The surface covered by this 75-residue helical minibinder lies on a phosphoribosyltransferase from Pseudomonadota. It is made of short stretches of helix and loop, where several arginines sit among aspartates, polar side chains and a few hydrophobic residues.

Target sequence: MSLHRHLSLTTPHGHLHGTLDLPEQPRGLVLLARSHHAPVDTTIAANLAARGHAMLVMELLTAQEAQFSDATQNVPRLATRLIEILDLIRHDGDMQDLQLAIFATGDVTPAAIRCAAQRDTQVKVLACHGGLIDRAGGQALELLSAPLLLIFDHEDTLAQTAAQRAGARLRCLHETRVLGPGEDPVLRVAAWFSLHIPR

Starting binder: MLTKEQREKVAEKLQEYDPDQIDAVVEFADAVYLKKDETDDPEEFKEYVKDEIKKFKKKAEEINEEFLKFLEENL

Predicted complex (target, then binder):
Amino acid sequence: MSLHRHLSLTTPHGHLHGTLDLPEQPRGLVLLARSHHAPVDTTIAANLAARGHAMLVMELLTAQEAQFSDATQNVPRLATRLIEILDLIRHDGDMQDLQLAIFATGDVTPAAIRCAAQRDTQVKVLACHGGLIDRAGGQALELLSAPLLLIFDHEDTLAQTAAQRAGARLRCLHETRVLGPGEDPVLRVAAWFSLHIPR
Amino acid sequence: MLTKEQREKVAEKLQEYDPDQIDAVVEFADAVYLKKDETDDPEEFKEYVKDEIKKFKKKAEEINEEFLKFLEENL
């Protein structure tokens, strides 16, 4: 029987809300790491769920914080919140035994890299769509051990340039893919996760 | 508080610096945001930022002055 749960994480600045969709025999757990108002996550969530993954979607900003257009620039706050979510996963009876993948998008991607570098035994694979990933900082880039997929829209030249700079520091297995016009990243993410989460 | 256009300008300026200078920028930004989250006192925050700008300049001898002014105006 599939399970749908609502979750809440309390922070000093308020509550972060999320949902867990758990199939009967989950292949692995995917954390969708996004800002409060990232509208495309539902398509990716549905596609990954169709491939048998459990899906955790958590807010990284409170409702008040999300009113500020630059709230995602506070990389230390986002990284701390991702670590707290990983602690929640580790102590949750429905999630704790699942192999963890993170899919991060946009401005969240530097924090996701820091989080995955810090939790190298917990995070099995990481995929990032967009974002200025060199803002993760050299230490996190060098310590990251999870296989990393970097995906960029072809017109996003600033993010691609940041990834080229970051590539000099990365020591993990990593690949970069530039999407053609209209190309959907979800198939590349799903293939990457299937490759690095063994059955 | 950075808009989309301001973030893009920051990324363009960062293309002019080597990885070690980018790390100094990241350390500065982290320190400022951590202090902003820690304190409610605007005068304490302003004094902290002034001190961090001095440290940043010592670490990154060739940081673009336009980028430094951008940070001071928006943090």
């Amino acid at each position: 029987m599939s399970l749908h749960r609502h979750l809440s994480l309390t922070t000093p600045h308020g509550h972060l809300h999320g949902t867990l969709d758990l199939p009967e025999q989950p292949r692995g757990l995917v954390l969708l790491a996004r800002s409060h108002h990232a509208p495309v996550d539902t398509t990716i969530a549905a596609n990954l769920a169709a491939r048998g993954h459990a899906m955790l979607v958590m807010e990284l900003l409170t409702a008040q914080e999300a009113q500020f257009s630059d709230a995602t620039q506070n990389v230390p706050r986002l990284a701390t919140r991702l670590i707290e979510i990983l602690d929640l996963i580790r102590h949750d009876g429905d999630m704790q035994d699942l192999q963890l993948a993170i899919f991060a998008t946009g401005d969240v991607t530097p924090a996701a890299i820091r989080c995955a570098a810090q939790r190298d035994t917990q995070v099995k694979v990481l995929a990032c769509h967009g974002g200025l990933i060199d803002r993760a900082g050299g230490q996190a880039l060098e310590l990251l051990s999870a296989p990393l997929l970097l995906i960029f829209d072809h017109e996003d030249t600033l993010a691609q340039t940041a990834a080229q700079r970051a590539g000099a520091r990365l020591r993990c297995l990593h690949e970069t893919r530039v999407l053609g016009p209209g190309e959907d990243p979800v198939l590349r993410v799903a293939a990457w996760f299937s490759l690095h989460i063994p059955r | 508080m950075l808009t989309k256009e301001q973030r893009e300008k920051v990324a363009e300026k960062l293309q002019e610096y080597d990885p070690d200078q980018i790390d100094a920028v990241v350390e500065f930004a982290d320190a400022v945001y951590l202090k902003k989250d820690e304190t409610d006192d605007p005068e304490e925050f302003k004094e902290y930022v002034k001190d961090e700008i001095k440290k940043f300049k010592k670490k990154a001898e060739e940081i673009n002055e336009e980028f430094l002014k951008f940070l001071e105006e928006n943090l």

Every structure and binding outcome here was predicted by computation, and none was measured. Each step was compared with the parent, the best design up to that point, and all substitutions were in the binder.

At the start, the binder's helix 1 lay against the target's Gln73, Leu132, Leu158 and Thr161. Helix 2 ran from the target's Arg169 and Arg165, past Arg135 and Arg114, to Pro76, Asn74 and Arg77.

## Step 1

L2H/D23P/D37N was predicted to diminish binding sharply, and no reliable pose emerged. The binder's Asp23 and Asp37 had formed salt bridges with the target's Arg169 and Arg77, while Leu2 had only grazed the surface. Losing both charges may have been responsible, and proline can also distort a helix.

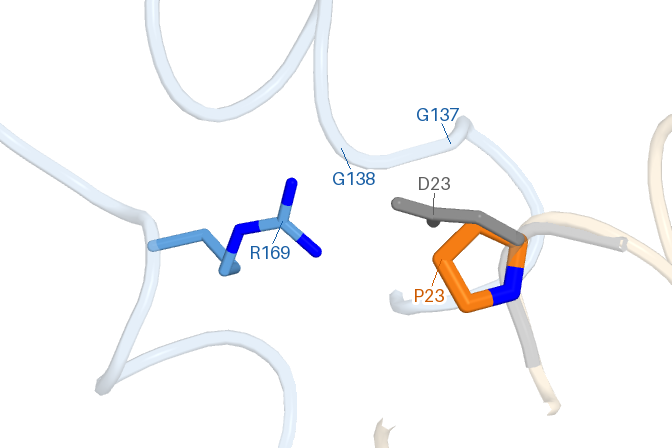
D23P laid onto the parent's pose, with the old side chain gray, the new one orange and the target's Gly137, Gly138 and Arg169 blue. These views use one predicted model apiece and draw its polar contacts as dashes; the discussion ignores those that don't recur across predictions.

## Step 2

P19E/D30Y also ranked far worse, without a dependable pose. The binder's Pro19 had rested on the target's Arg169, and Asp30 had lain against Pro76 while pairing with Arg114. Tyrosine could not supply that charge, a plausible cost, though the two substitutions were not separated.

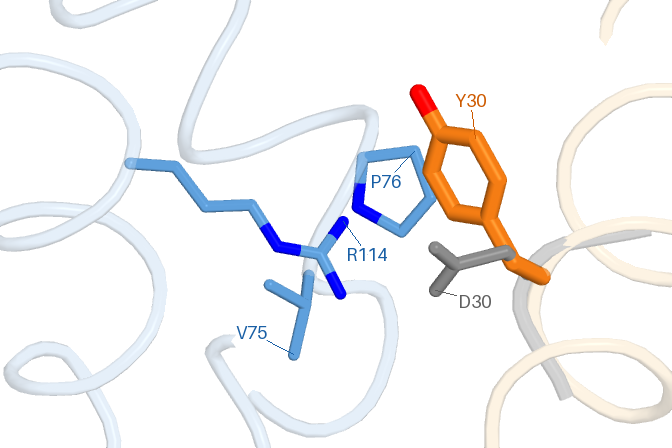
D30Y laid onto the parent's pose, near the target's Val75, Pro76 and Arg114.

## Step 3

With Q15A/V26N, predicted affinity increased, and this became the parent. Like valine, the binder's Asn26 lay against the target's Arg135, but its amide added a hydrogen bond to the Asp134 backbone. Ala15 gave up glutamine's contact with the target's Thr161. The pose also shifted, pairing the binder's Lys4 and Arg7 with the target's Asp107 and Asp134, so the new hydrogen bond was only one possible cause.

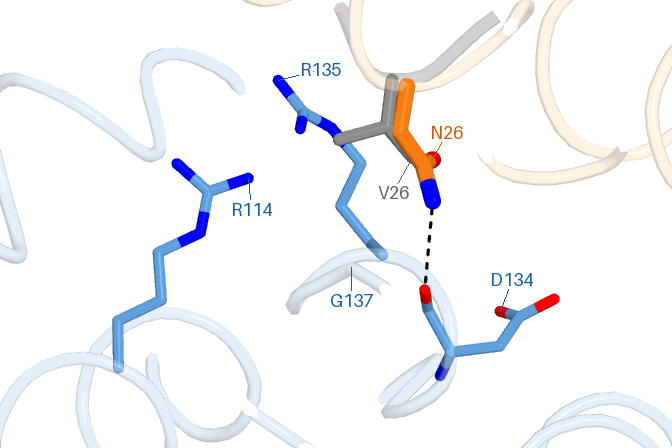
V26N among the target's Arg114, Asp134, Arg135 and Gly137.

## Step 4

K4N/A11W/N26Y was much less likely to bind, by the model, which could not place it confidently. It removed the binder's Lys4 charge near the target's Asp107 and the Asn26 amide that had bonded to Asp134. Large rings at positions 11 and 26 may also have crowded the interface.

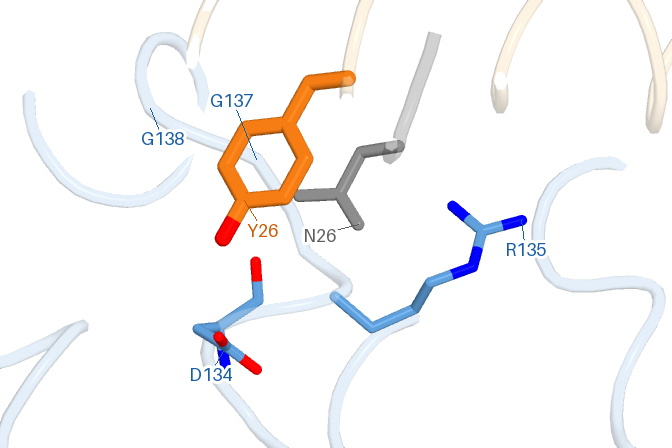
N26Y laid onto the parent's pose, beside the target's Asp134, Arg135, Gly137 and Gly138.

## Step 5

Y17F/V25F/D51E ranked better and was carried forward. None of these positions touched the target consistently, before or after, so direct contacts did not explain the gain. The pose shifted: the binder's Lys4 and Arg7 lost those salt bridges, Arg7 returned to the target's Gln73, and Glu8 and Ala11 met Leu158.

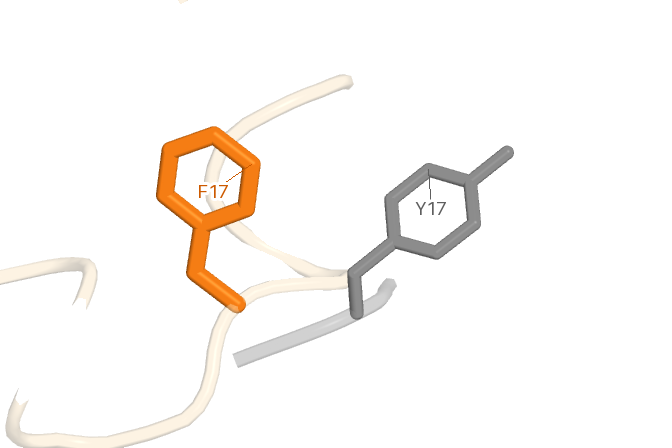
Y17F with the old binder laid onto the new pose, and no target residue near enough to draw.

## Step 6

Predicted affinity decreased steeply with L14E/D23H/L34V, and the pose became uncertain. The binder's Asp23 had held the target's Arg169 and the Gly138 backbone, and histidine lacked its negative charge. Valine may have reached the target's Pro76 less well than Leu34, while replacing the marginally contacting Leu14 with a charge might have disturbed the binder's fold.

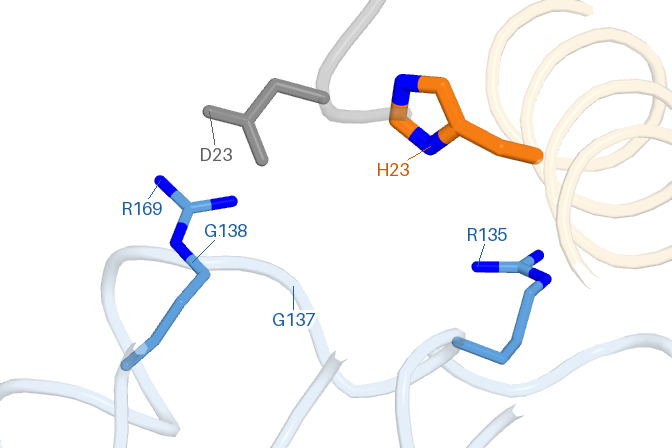
D23H laid onto the parent's pose, near the target's Arg135, Gly137, Gly138 and Arg169.

## Step 7

M1G/P19E was expected to be a stronger binder and became the parent. The binder's Glu19 formed a salt bridge with the target's Arg169, which proline had only brushed. Gly1 made less contact with the target's Asp70, but the neighboring Leu2 backbone now hydrogen-bonded to Ser69 and Asp70. Either gain may have offset lost contacts with the target's Leu158 and Gly138. In hindsight, D30Y was the likelier problem in step 2.

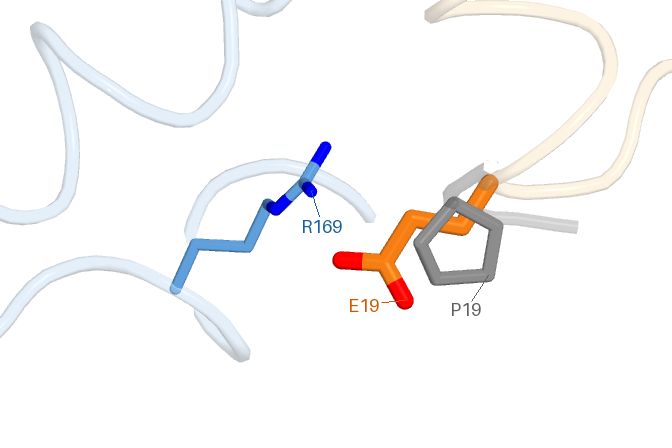
P19E next to the target's Arg169.

## Step 8

R7I/A29M ranked far below the parent. The binder's Arg7 had bonded to the target's Ser69 backbone, lain against Asp70 and Gln73, and paired with Asp107. Ile7 made no lasting contact, and Met29, like alanine, only grazed the target's Arg135. The pose shifted, and the binder's Leu2 and Leu14 lost their backbone hydrogen bonds to the target's Ser69, Asp70 and Arg165.

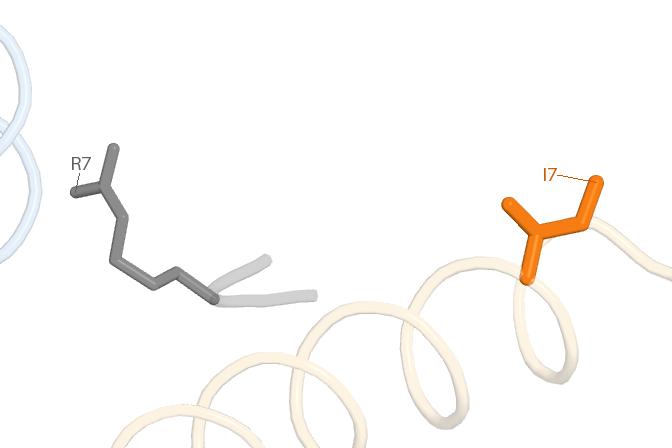
R7I with the old binder laid onto the new pose, and no target residue close enough to show.

## Step 9

R7I/E12K/E19P was predicted to diminish binding greatly. The binder's Ile7 again lost touch with the target, and the same backbone bonds disappeared. Restoring Pro19 also removed a salt bridge to the target's Arg169, while position 12 stayed at the fringe of the target's Leu158 with either charge.

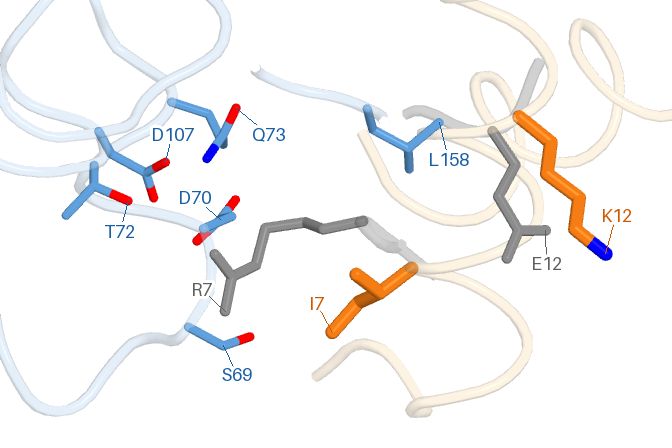
R7I and E12K with the target's Ser69, Asp70, Thr72, Gln73, Asp107 and Leu158.

## Step 10

Q6N/R7I was expected to be a much weaker binder. Position 6 had no steady contact as either amide, and Ile7 replaced none of arginine's interactions. The binder's Leu2 and Leu14 backbone bonds vanished once more, suggesting that Arg7 had helped seat helix 1 in this parent.

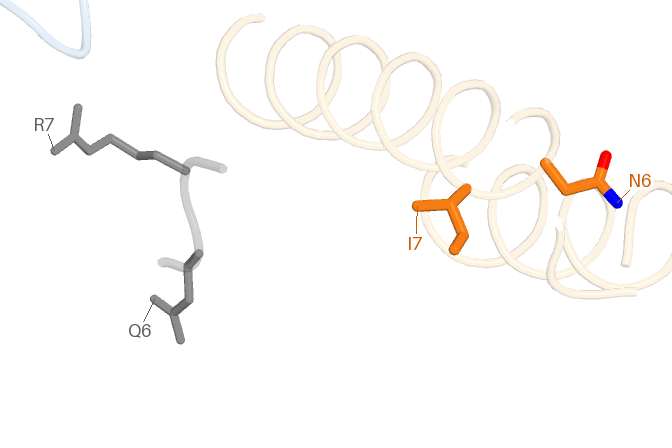
R7I and Q6N with the old binder laid onto the new pose, and no target residue within drawing range.

## Step 11

R7I/L34I/E61G was predicted to boost binding and became the parent. This time the binder's Ile7 lay against the target's Asp70 and Gln73, and the backbone bonds survived. Ile34 kept leucine's contact with the target's Pro76, and Gly61 sat in a loop outside the interface. The binder's Phe25 and Asn26 gained contacts with the target's Arg135, while Asp30 lost a salt bridge to it and Glu19 drew back from Arg169.

The effect of Ile7 thus appeared to depend on its companions, though the contacts did not reveal how L34I or E61G might have helped.

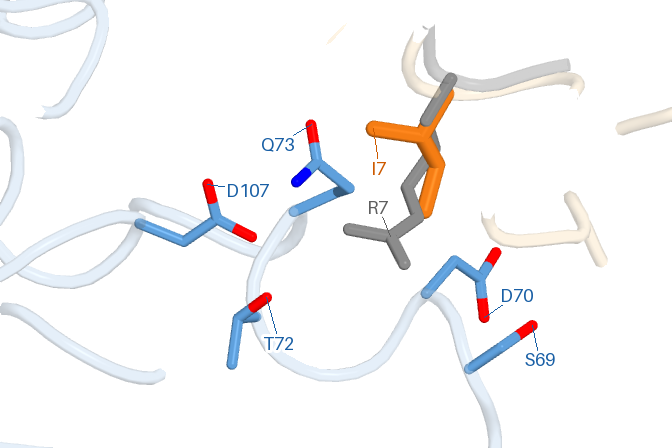
R7I beside the target's Ser69, Asp70, Thr72, Gln73 and Asp107.

## Step 12

F17Y/F25V/N26V ranked worse. The binder's Val25 lost the ring's contact with the target's Arg135, and Val26 stayed against that arginine but could not make asparagine's hydrogen bonds to it or to Asp134. A new backbone bond from the binder's Tyr17 to the target's Arg165 apparently did not compensate.

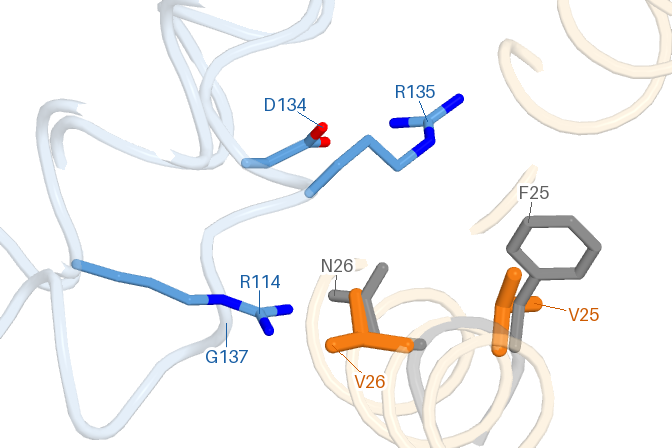
N26V and F25V near the target's Arg114, Asp134, Arg135 and Gly137.

## Step 13

L2A/Y33Q was less likely to bind, by the model. The binder's Ala2 preserved both backbone bonds, which pointed toward position 33. Tyrosine had covered the target's Gln73 and Asn74 and hydrogen-bonded to Asp70, whereas glutamine engaged only Asn74. The binder's Lys36 also lost its salt bridge to the target's Asp70.

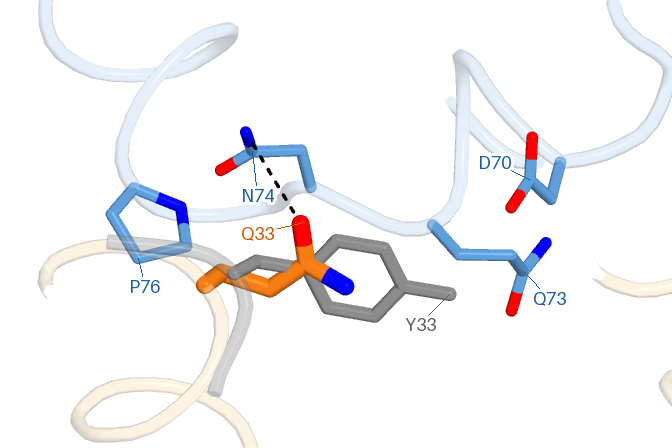
Y33Q facing the target's Asp70, Gln73, Asn74 and Pro76.

## Step 14

L2Y/A15D/D37H caused a large decrease in predicted affinity and left no trustworthy pose. The binder's Asp37 had bonded to the target's Asn74 and paired with Arg77, a charge match unavailable to histidine. Positions 2 and 15 had bound through their backbones, and larger side chains may have interfered there.

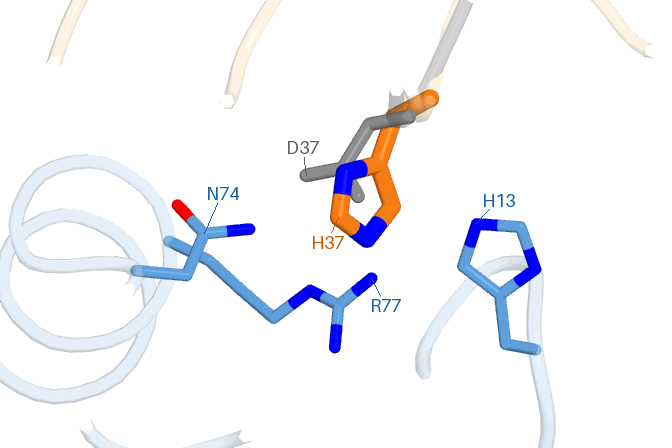
D37H laid onto the parent's pose, near the target's His13, Asn74 and Arg77.

## Step 15

F25M/N26Q was expected to be a weaker binder. The binder's Met25 did not keep phenylalanine's contact with the target's Arg135. Gln26 still bonded to that arginine but missed the Asp134 backbone, perhaps because the extra carbon displaced its amide.

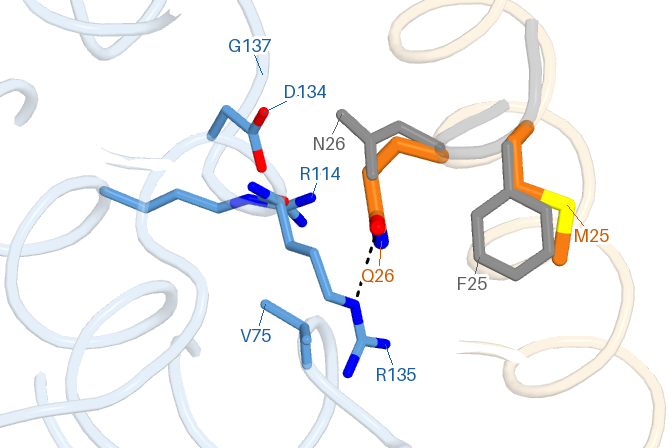
N26Q and F25M with the target's Val75, Arg114, Asp134, Arg135 and Gly137.

## Step 16

A15E/D30E/D37Q ranked far worse, and the binder moved to a different pose. Its Glu15 lost the backbone bond to the target's Arg165 and landed near the like-charged Glu175. Glu30 and Gln37 only skimmed another patch, without the salt bridges to the target's Arg114 and Arg77. Retaining the charge at position 30 was not enough in this combination.

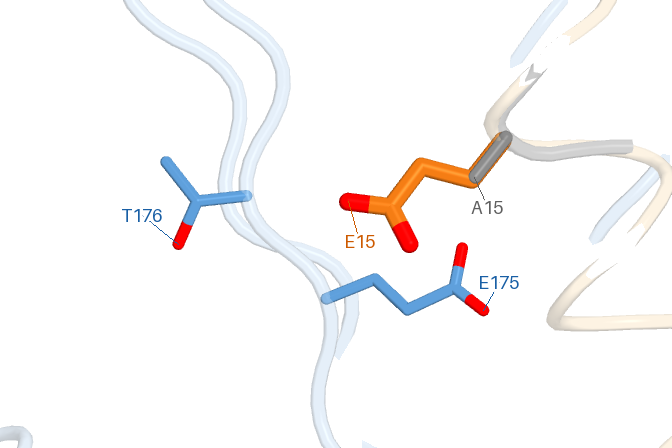
A15E with the old binder laid onto the new pose, beside the target's Glu175 and Thr176.

## Step 17

F17Y/I22R was predicted to diminish binding substantially. The binder's Ile22 had rested against the target's Asp134 and Arg165. Arginine paired with the first but put a positive charge close to the second, a likely penalty. The binder's Tyr17 made no steady contact, and Leu2 lost its backbone bonds.

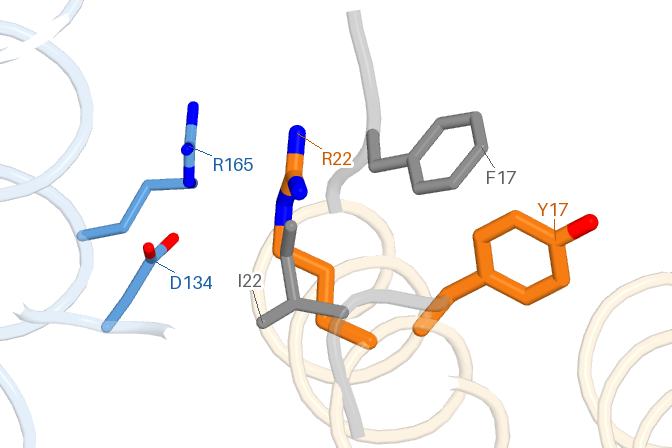
I22R and F17Y with the target's Asp134 and Arg165.

## Step 18

K4D/I22V/D23V was far less likely to bind, by the model, and yielded no convincing pose. The binder's Val23 could not pair with the target's Arg169, and Val22 offered less surface to Asp134 and Arg165. Lys4 had only brushed the target's Ser69, though reversing its charge may also have mattered.

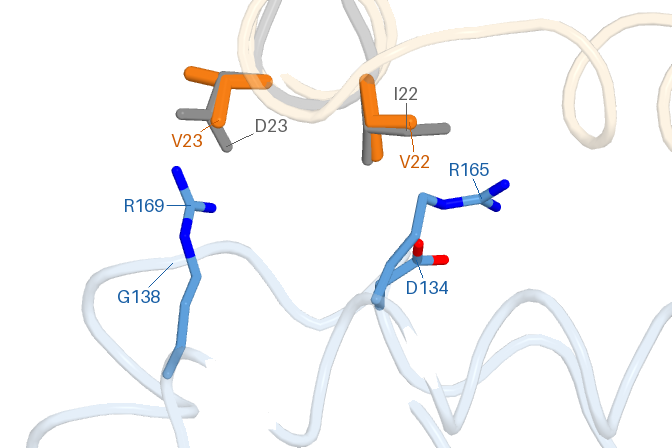
I22V and D23V laid onto the parent's pose, near the target's Asp134, Gly138, Arg165 and Arg169.

## The final design

The best design came from step 11 and carried M1G/R7I/Q15A/Y17F/P19E/V25F/V26N/L34I/D51E/E61G. It ranked far better than the start, with a confidently predicted interface.

Final binder: GLTKEQIEKVAEKLAEFDEDQIDAFNEFADAVYIKKDETDDPEEFKEYVKEEIKKFKKKAGEINEEFLKFLEENL

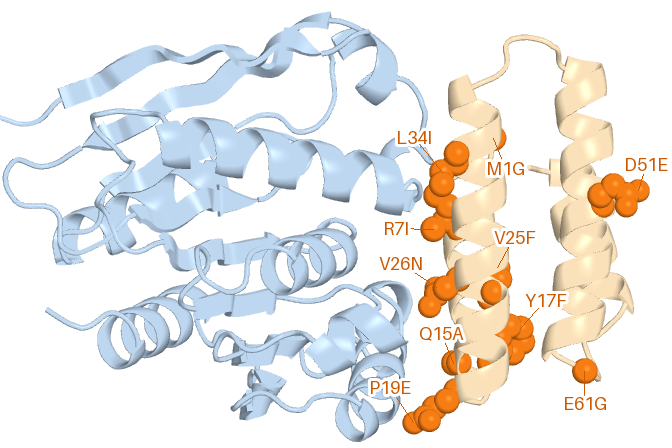
The whole final complex, with the target pale blue, the binder pale orange and side chains that differ from the start as orange spheres.

## What the target wants

The predictions favored a helix 2 with aspartates at binder positions 23, 30 and 37, facing the target's Arg169, Arg114 and Arg77. Every variant that replaced one ranked far worse, although always alongside other substitutions. Among these acids, the favored binder residues were Asn26 for bonding to the target's Asp134 backbone and Arg135, Phe25 against Arg135, and Tyr33 across Asp70, Gln73 and Asn74. Hydrophobic Ile22 suited the target's Arg165, leucine or isoleucine at 34 covered Pro76, and Lys36 paired with Asp70.

Toward the binder's N-terminus, the predictions favored backbone hydrogen bonds from position 2 to the target's Ser69 and Asp70, and from 14 and 15 to Arg165. Position 7 needed to stay in contact, which isoleucine managed only alongside L34I/E61G. The models argued against a positive charge at binder position 22, acids at 15, and longer or nonpolar replacements for Asn26, with the caution that none was tested alone.